Nanobody mutations at the interface with a KH domain-containing protein

The target was the ATP-dependent RNA helicase PRP5/DDX46/KHDC4 KH domain-containing protein from the 50 kb inversion clade, possibly a single domain of it.

Target sequence: MGEHYEGELEINDFPLNARWKVTHKETLGPISEWTGAAITTRGQFFPSGKVPGPGDRKLYLFIQGPTEQSVNRAKAELKRVLEDITNPN

Starting nanobody, numbered sequentially like the target: QVQLQESGGGLVQAGGSLRLSCAASGTIGIVLNMGWYRQAPGKERELVAGITRRGRTRYADSVKGRFTISRDNAKNTVYLQMNSLKPEDTAVYYCAVVVLLDTPLGDQYFYWGQGTQVTVSS

Modelled complex:
Amino acid sequence: MGEHYEGELEINDFPLNARWKVTHKETLGPISEWTGAAITTRGQFFPSGKVPGPGDRKLYLFIQGPTEQSVNRAKAELKRVLEDITNPN
Amino acid sequence: QVQLQESGGGLVQAGGSLRLSCAASGTIGIVLNMGWYRQAPGKERELVAGITRRGRTRYADSVKGRFTISRDNAKNTVYLQMNSLKPEDTAVYYCAVVVLLDTPLGDQYFYWGQGTQVTVSS
Repeated sequence: MGEHYEGELEINDFPLNARWKVTHKETLGPISEWTGAAITTRGQFFPSGKVPGPGDRKLYLFIQGPTEQSVNRAKAELKRVLEDITNPN
Repeated sequence: QVQLQESGGGLVQAGGSLRLSCAASGTIGIVLNMGWYRQAPGKERELVAGITRRGRTRYADSVKGRFTISRDNAKNTVYLQMNSLKPEDTAVYYCAVVVLLDTPLGDQYFYWGQGTQVTVSS
């Protein structure tokens, strides 16, 4: 009977290429291997001007891990990937 | 659905050895990461050792040189050989895995065991 930790990262409002990148196994596999956290895509995409109906949620990543550090590291790495794609400069 | 079966815990005198095993069964997919974590009374759970699909290992500083993690991919089993045990190693040890299901999106799922008690007496 152990505890686990959870985190969420909303990704709905990022550009399509950023959302695509962070939902595919080429990105998620290394992050999971590095952090020990598991990452699942949840919700659905809502374009600008549309709102979720009852019981629906905007697209997000659900993160689970055995320690708080595992989840926080995975979330930070996912944020870095999103920022790199959205603001390449 | 993945089930984890832990074994090998128990009571041992300081300086002794134990070998923990954890077998994963069920609808597994690809096991990306397997690891051992521990939690002593009044402390936060901490990583003890982890091993990737390709066999790269990582260890907590407090166990380096004394503990060895290994995995048998054919059996989806992870082991922790614990040598030179100290009273400070007393804790509940948890096996944890991350699996990748064979889906287009590559969804990952986290599973872990109920834990096994390791007690090291002086």

All structures and outcomes below were computed, and none was measured experimentally.

The first candidate combined R58T in CDR2 with L105F in CDR3. Binder R58 had hydrogen-bonded to the backbone of target W34, while L105 had grazed target T23, H24 and K25. The pair was predicted to be neutral, and the starting design remained the template, the best design so far. T58 made no steady contact and F105 only brushed T23, suggesting that the arginine's bond was dispensable here.

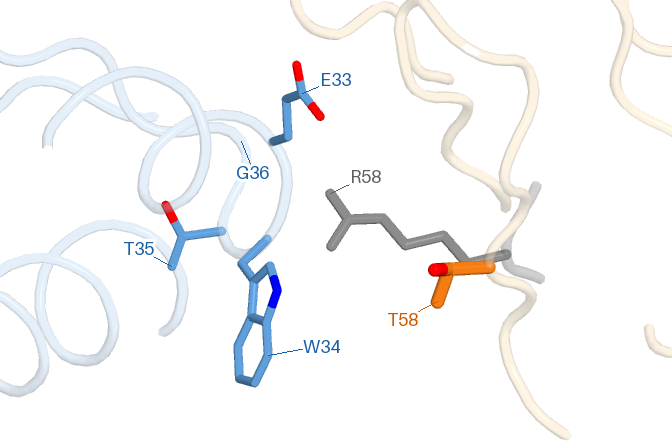
R58T is shown near target E33, W34, T35 and G36, with the old side chain gray, the new one orange and the target's residues blue. In every panel, a dashed line is a polar contact in that particular model; some don't hold up in repeat predictions, and the text doesn't count them.

Q108V replaced a CDR3 glutamine that had packed against target L28, A38 and I39 and hydrogen-bonded with the backbones of L28, I39 and T40. This candidate scored above the template and replaced it. V108 kept the backbone-to-backbone bond with I39 and packed against target S32 and A38. Elsewhere, binder L32 gained contact with target G29 and E33, and the backbone of binder R53 bonded to E33. A short, β-branched side chain favors an extended backbone, which may have suited pairing with the target strand and let neighboring loops settle closer.

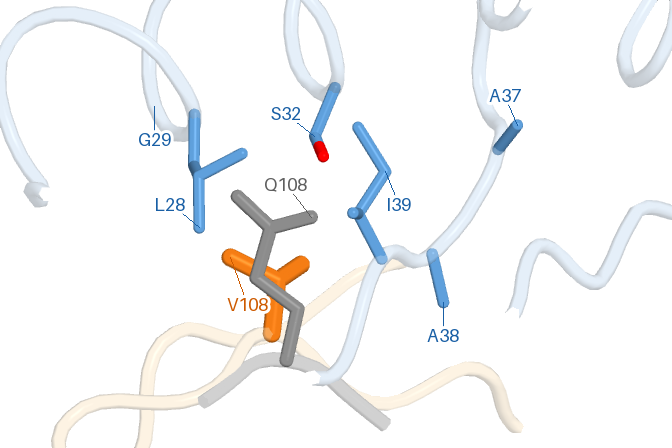
Q108V is shown with target L28, S32, A38 and I39.

G106W and Y109L were introduced together in CDR3, where G106 had lightly touched target K25 and Y109 had rested on target T40. The combination was predicted to be strongly deleterious. No reliable pose emerged, and either the added bulk at 106 or the lost ring at 109 could have been responsible.

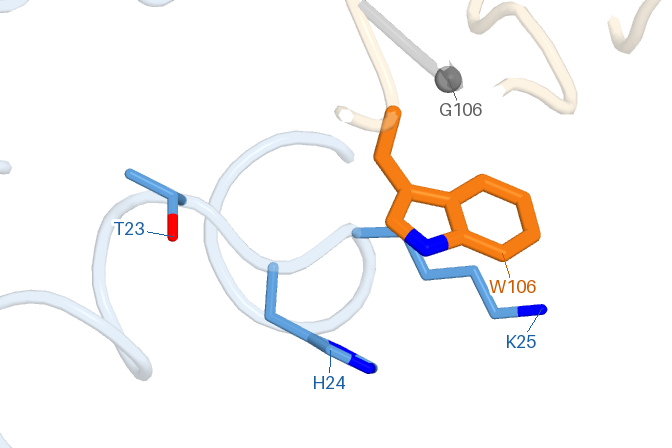
G106W is shown beside target T23, H24 and K25.

In CDR1, L32R was paired with N33A. Binder L32 had packed against target G29 and E33, and N33 had touched target E33 and G36 while bonding to the E33 backbone. The candidate scored far below the template. Its placement was uncertain; arginine may have been a poor substitute for leucine against the helix despite the nearby glutamate, but neither mutation was isolated.

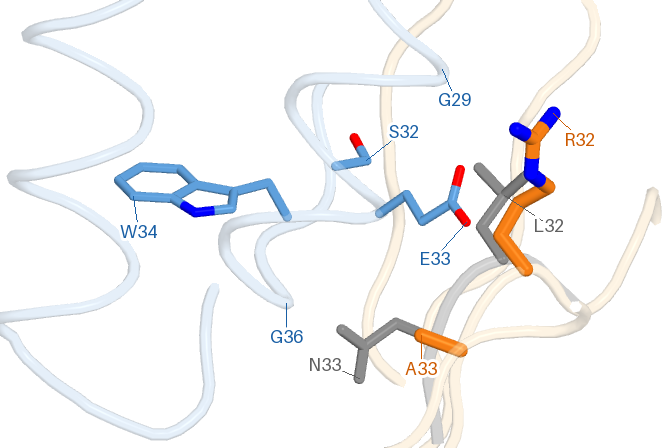
L32R and N33A are overlaid on the template's pose near target G29, S32, E33 and G36.

G106F alone put an aromatic ring on the glycine that had grazed target K25. The predicted effect was strongly deleterious. The model could not place the binder with confidence, perhaps because the loop in this template relied on glycine's backbone freedom.

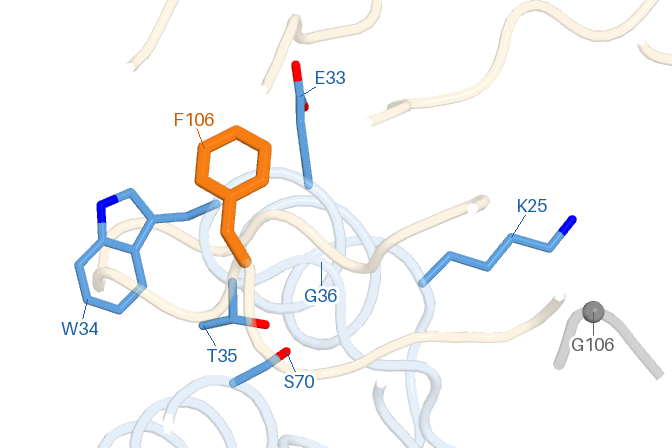
G106F is overlaid on the template's pose, with target K25, E33 and W34 among the residues drawn.

Another candidate joined L32R with F110Y. The leucine had lain against target G29 and E33, and F110 in CDR3 against target H4, Q64, G65 and P66. It scored far below the template. No dependable complex was obtained. L32R had now appeared in two poor candidates, although a hydroxyl added to the well-surrounded F110 ring could also have been costly.

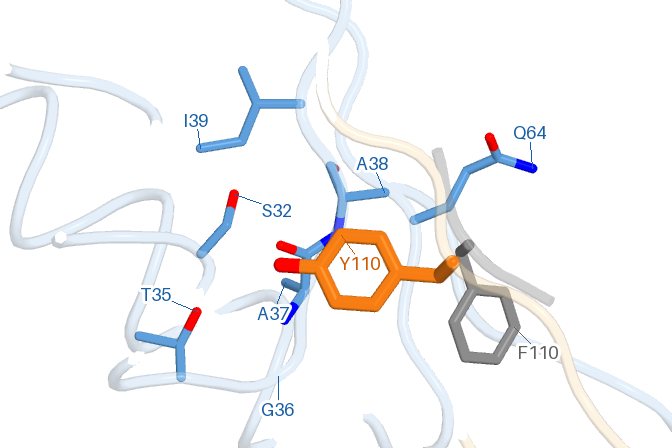
F110Y is overlaid on the template's pose near target A37, A38, I39 and Q64.

L100Y changed a CDR3 leucine that had packed against target K25. This mutation was predicted to be strongly deleterious. The binder had no well-defined position, and a plausible inference was that leucine fitted along the lysine's hydrocarbon stem better than a larger, rigid ring did.

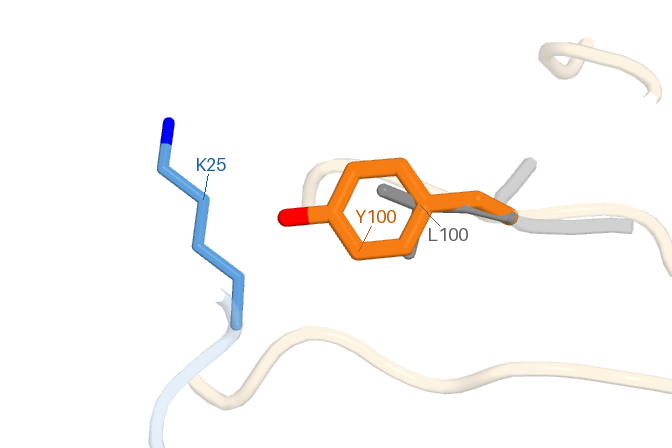
L100Y is shown next to target K25.

L32Y and L100I altered two leucines, which had contacted target G29 and E33, and target K25, respectively. Together they scored far below the template. The pose was unresolved. Both replacements kept substantial hydrophobic surface, so shape probably mattered at one or both sites.

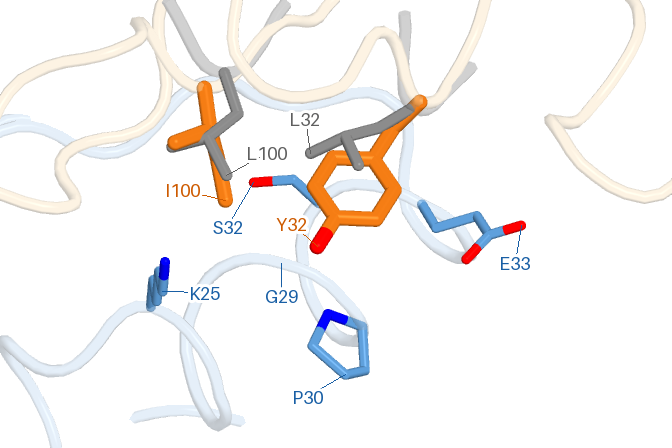
L32Y and L100I are shown with target K25, G29 and E33.

R54K exchanged a CDR2 arginine that had made only glancing contact with target E33. The change was predicted to be neutral and was not retained. K54 touched E33 just as lightly, consistent with a peripheral site that accepted either basic residue.

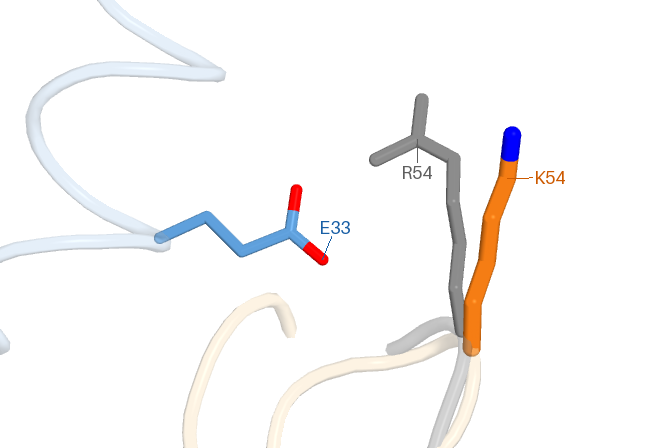
R54K is shown near target E33.

R53K was combined with G106R. Binder R53 had bonded to target E33 through its backbone, and G106 had lain just within reach of target K25. The candidate fell far below the template in score. It yielded no trustworthy pose. Lysine could in principle have kept the backbone bond, so suspicion fell more on losing the glycine and placing a positive charge near K25.

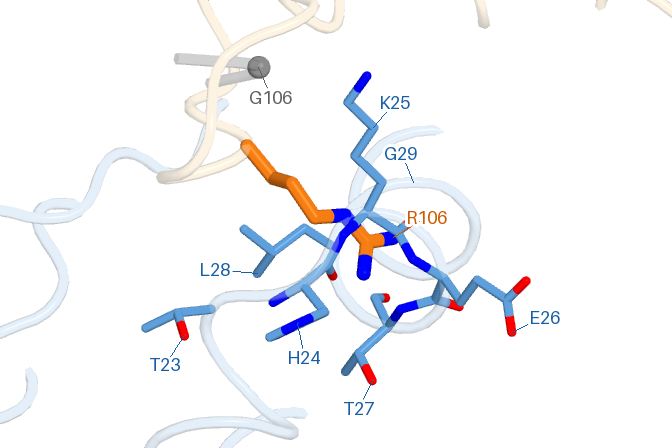
G106R is overlaid on the template's pose near target T23, H24, K25 and E26.

R58S and Y109L came next. Binder R58 had bonded to the backbone of target W34 while lying near the like-charged target R73, and Y109 had packed on target T40. The pair was predicted to be strongly deleterious. No confident arrangement was found. Since a short replacement at 58 had been tolerated in the starting design, Y109L was the likelier cause, though it was never tested alone.

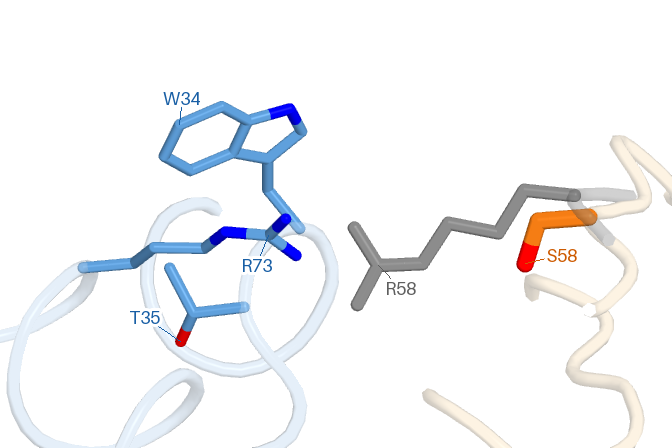
R58S is shown with target W34, T35 and R73.

L32Y was then paired with R53H, changing the leucine that had packed on target G29 and E33 and the arginine whose backbone had bonded to E33. This candidate scored below the template. Its pose was uncertain as well. Both mutations introduced rings near the same helix, which may have disturbed the fit.

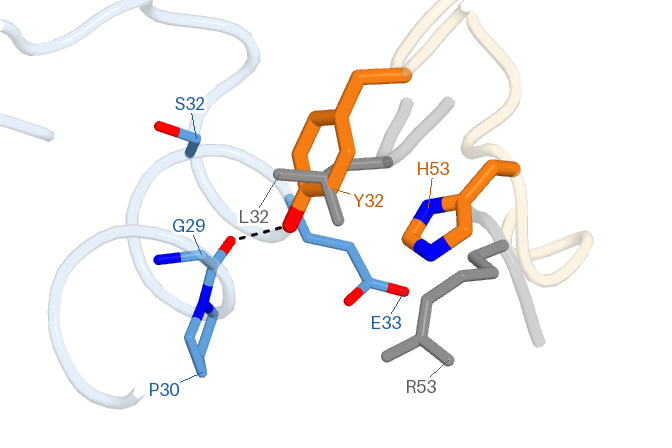
L32Y and R53H are shown with target G29, P30, S32 and E33.

N33G removed the CDR1 side chain that had bonded to the backbone of target E33 and touched E33 and G36. It was predicted to be beneficial, and the candidate became the template, carrying V108 and G33. The glycine barely reached E33, but binder T52 and R58 now packed on target W34. Binder V98 lost contact with target A37 and A38, and binder W112 with target H4. Removing the side chain apparently let CDR2 shift toward the tryptophan, a gain that may have outweighed these losses.

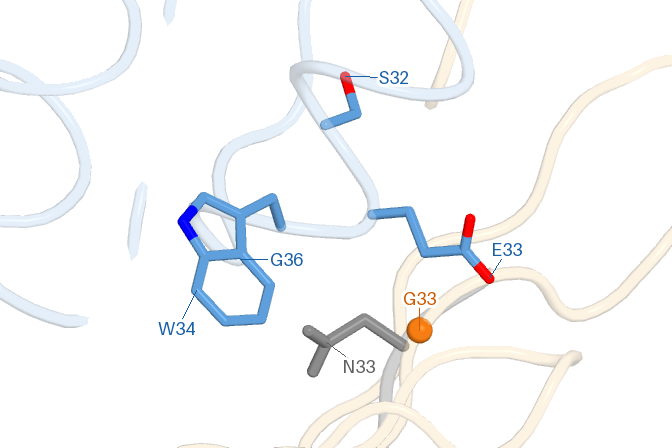
N33G is shown with target S32, E33, W34 and G36.

On this template, G106F was combined with V108T. Binder G106 had formed a backbone-to-backbone bond with target T23, and V108 had made one with target I39 while packing on target L28 and S32. The pair was predicted to be neutral and was not carried forward. F106 packed on target K25 and lacked the T23 bond. T108 kept the I39 pairing and S32 packing and added hydrogen bonds to S32 and the I39 backbone, while binder V98 gained contact with S32 and binder W112 with target H4. Phenylalanine was therefore tolerable at 106 in this setting, possibly because of G33, T108 or both.

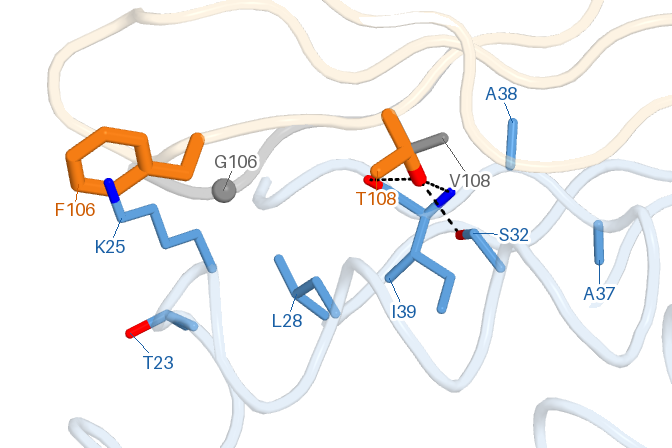
V108T and G106F are shown with target T23, K25, S32 and I39.

G106S placed a small polar side chain on the glycine whose backbone had paired with target T23. The candidate scored far below the template. S106 packed on target K25 and bonded to its backbone, but the T23 bond was gone. That loss may have contributed, yet the preceding candidate had tolerated it, so the contacts did not fully explain the drop.

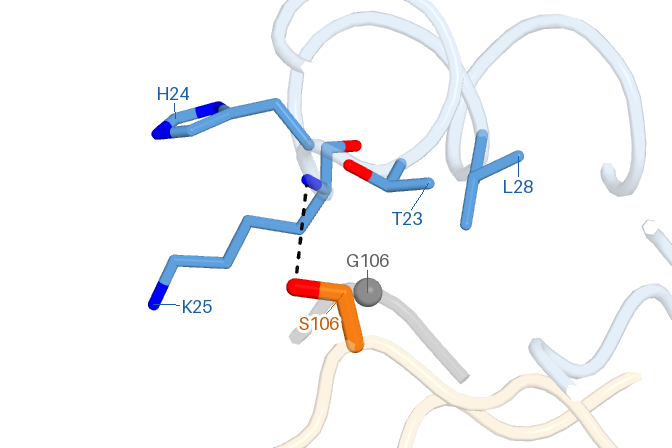
G106S is shown beside target T23, H24, K25 and L28.

D107E was combined with V108T in CDR3. Binder D107 had packed on target T40 and bonded to the T41 backbone, and V108 had touched target L28 and S32 and paired with I39. The combination was predicted to be beneficial and became the template. E107 kept the T40 packing without the T41 bond. T108 again added bonds to S32 and the I39 backbone, and binder V98 gained contact with S32. Threonine offered valine's branched shape with a hydroxyl suited to these polar partners, a plausible source of the gain, although neither mutation was isolated.

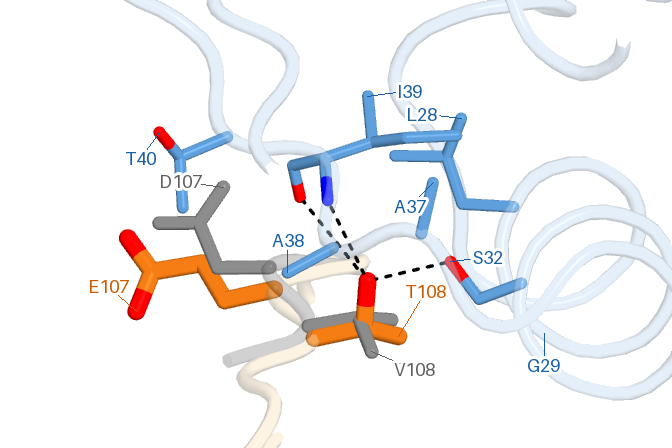
V108T and D107E are shown with target L28, S32, I39 and T40.

This design was the best overall and differed from the start by N33G, D107E and Q108T. It scored far above the starting nanobody, and its predicted interface was of moderate confidence.

Final sequence: QVQLQESGGGLVQAGGSLRLSCAASGTIGIVLGMGWYRQAPGKERELVAGITRRGRTRYADSVKGRFTISRDNAKNTVYLQMNSLKPEDTAVYYCAVVVLLDTPLGETYFYWGQGTQVTVSS

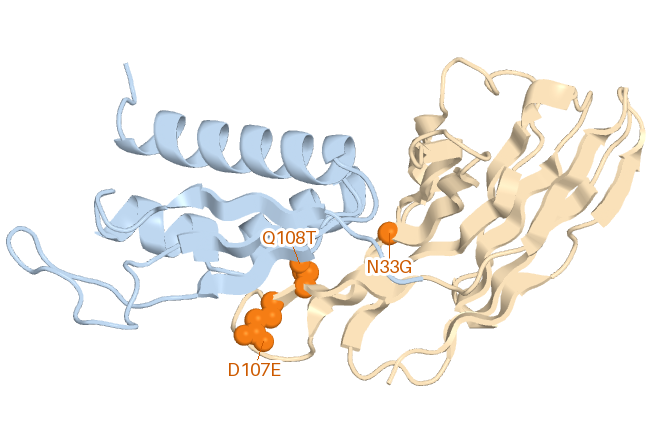
The final complex is shown with the target pale blue, the binder pale orange and the side chains that differ from the start as orange spheres.

Overall, the predictions favored a CDR3 that paired with the target strand at I39 through a short, β-branched residue at binder position 108, with threonine also bonding to target S32. E107 and Y109 lay against target T40. Glycine at binder position 33 was favored and accompanied packing of binder T52 and R58 on target W34. The best design kept leucines at 32, against target G29 and E33, and at 100, against target K25. Its aromatic residues Y37, F110 and W112 gathered around target P66, although none was varied alone.

The predictions argued against tyrosine at binder position 100 and generally against replacing G106, where phenylalanine was tolerated only alongside G33 and T108. Arginine or tyrosine at 32, leucine at 109 and tyrosine at 110 also warranted caution, on evidence from paired mutations only. Binder positions 54 and 105 appeared more forgiving, but the changes tried there brought no predicted gain.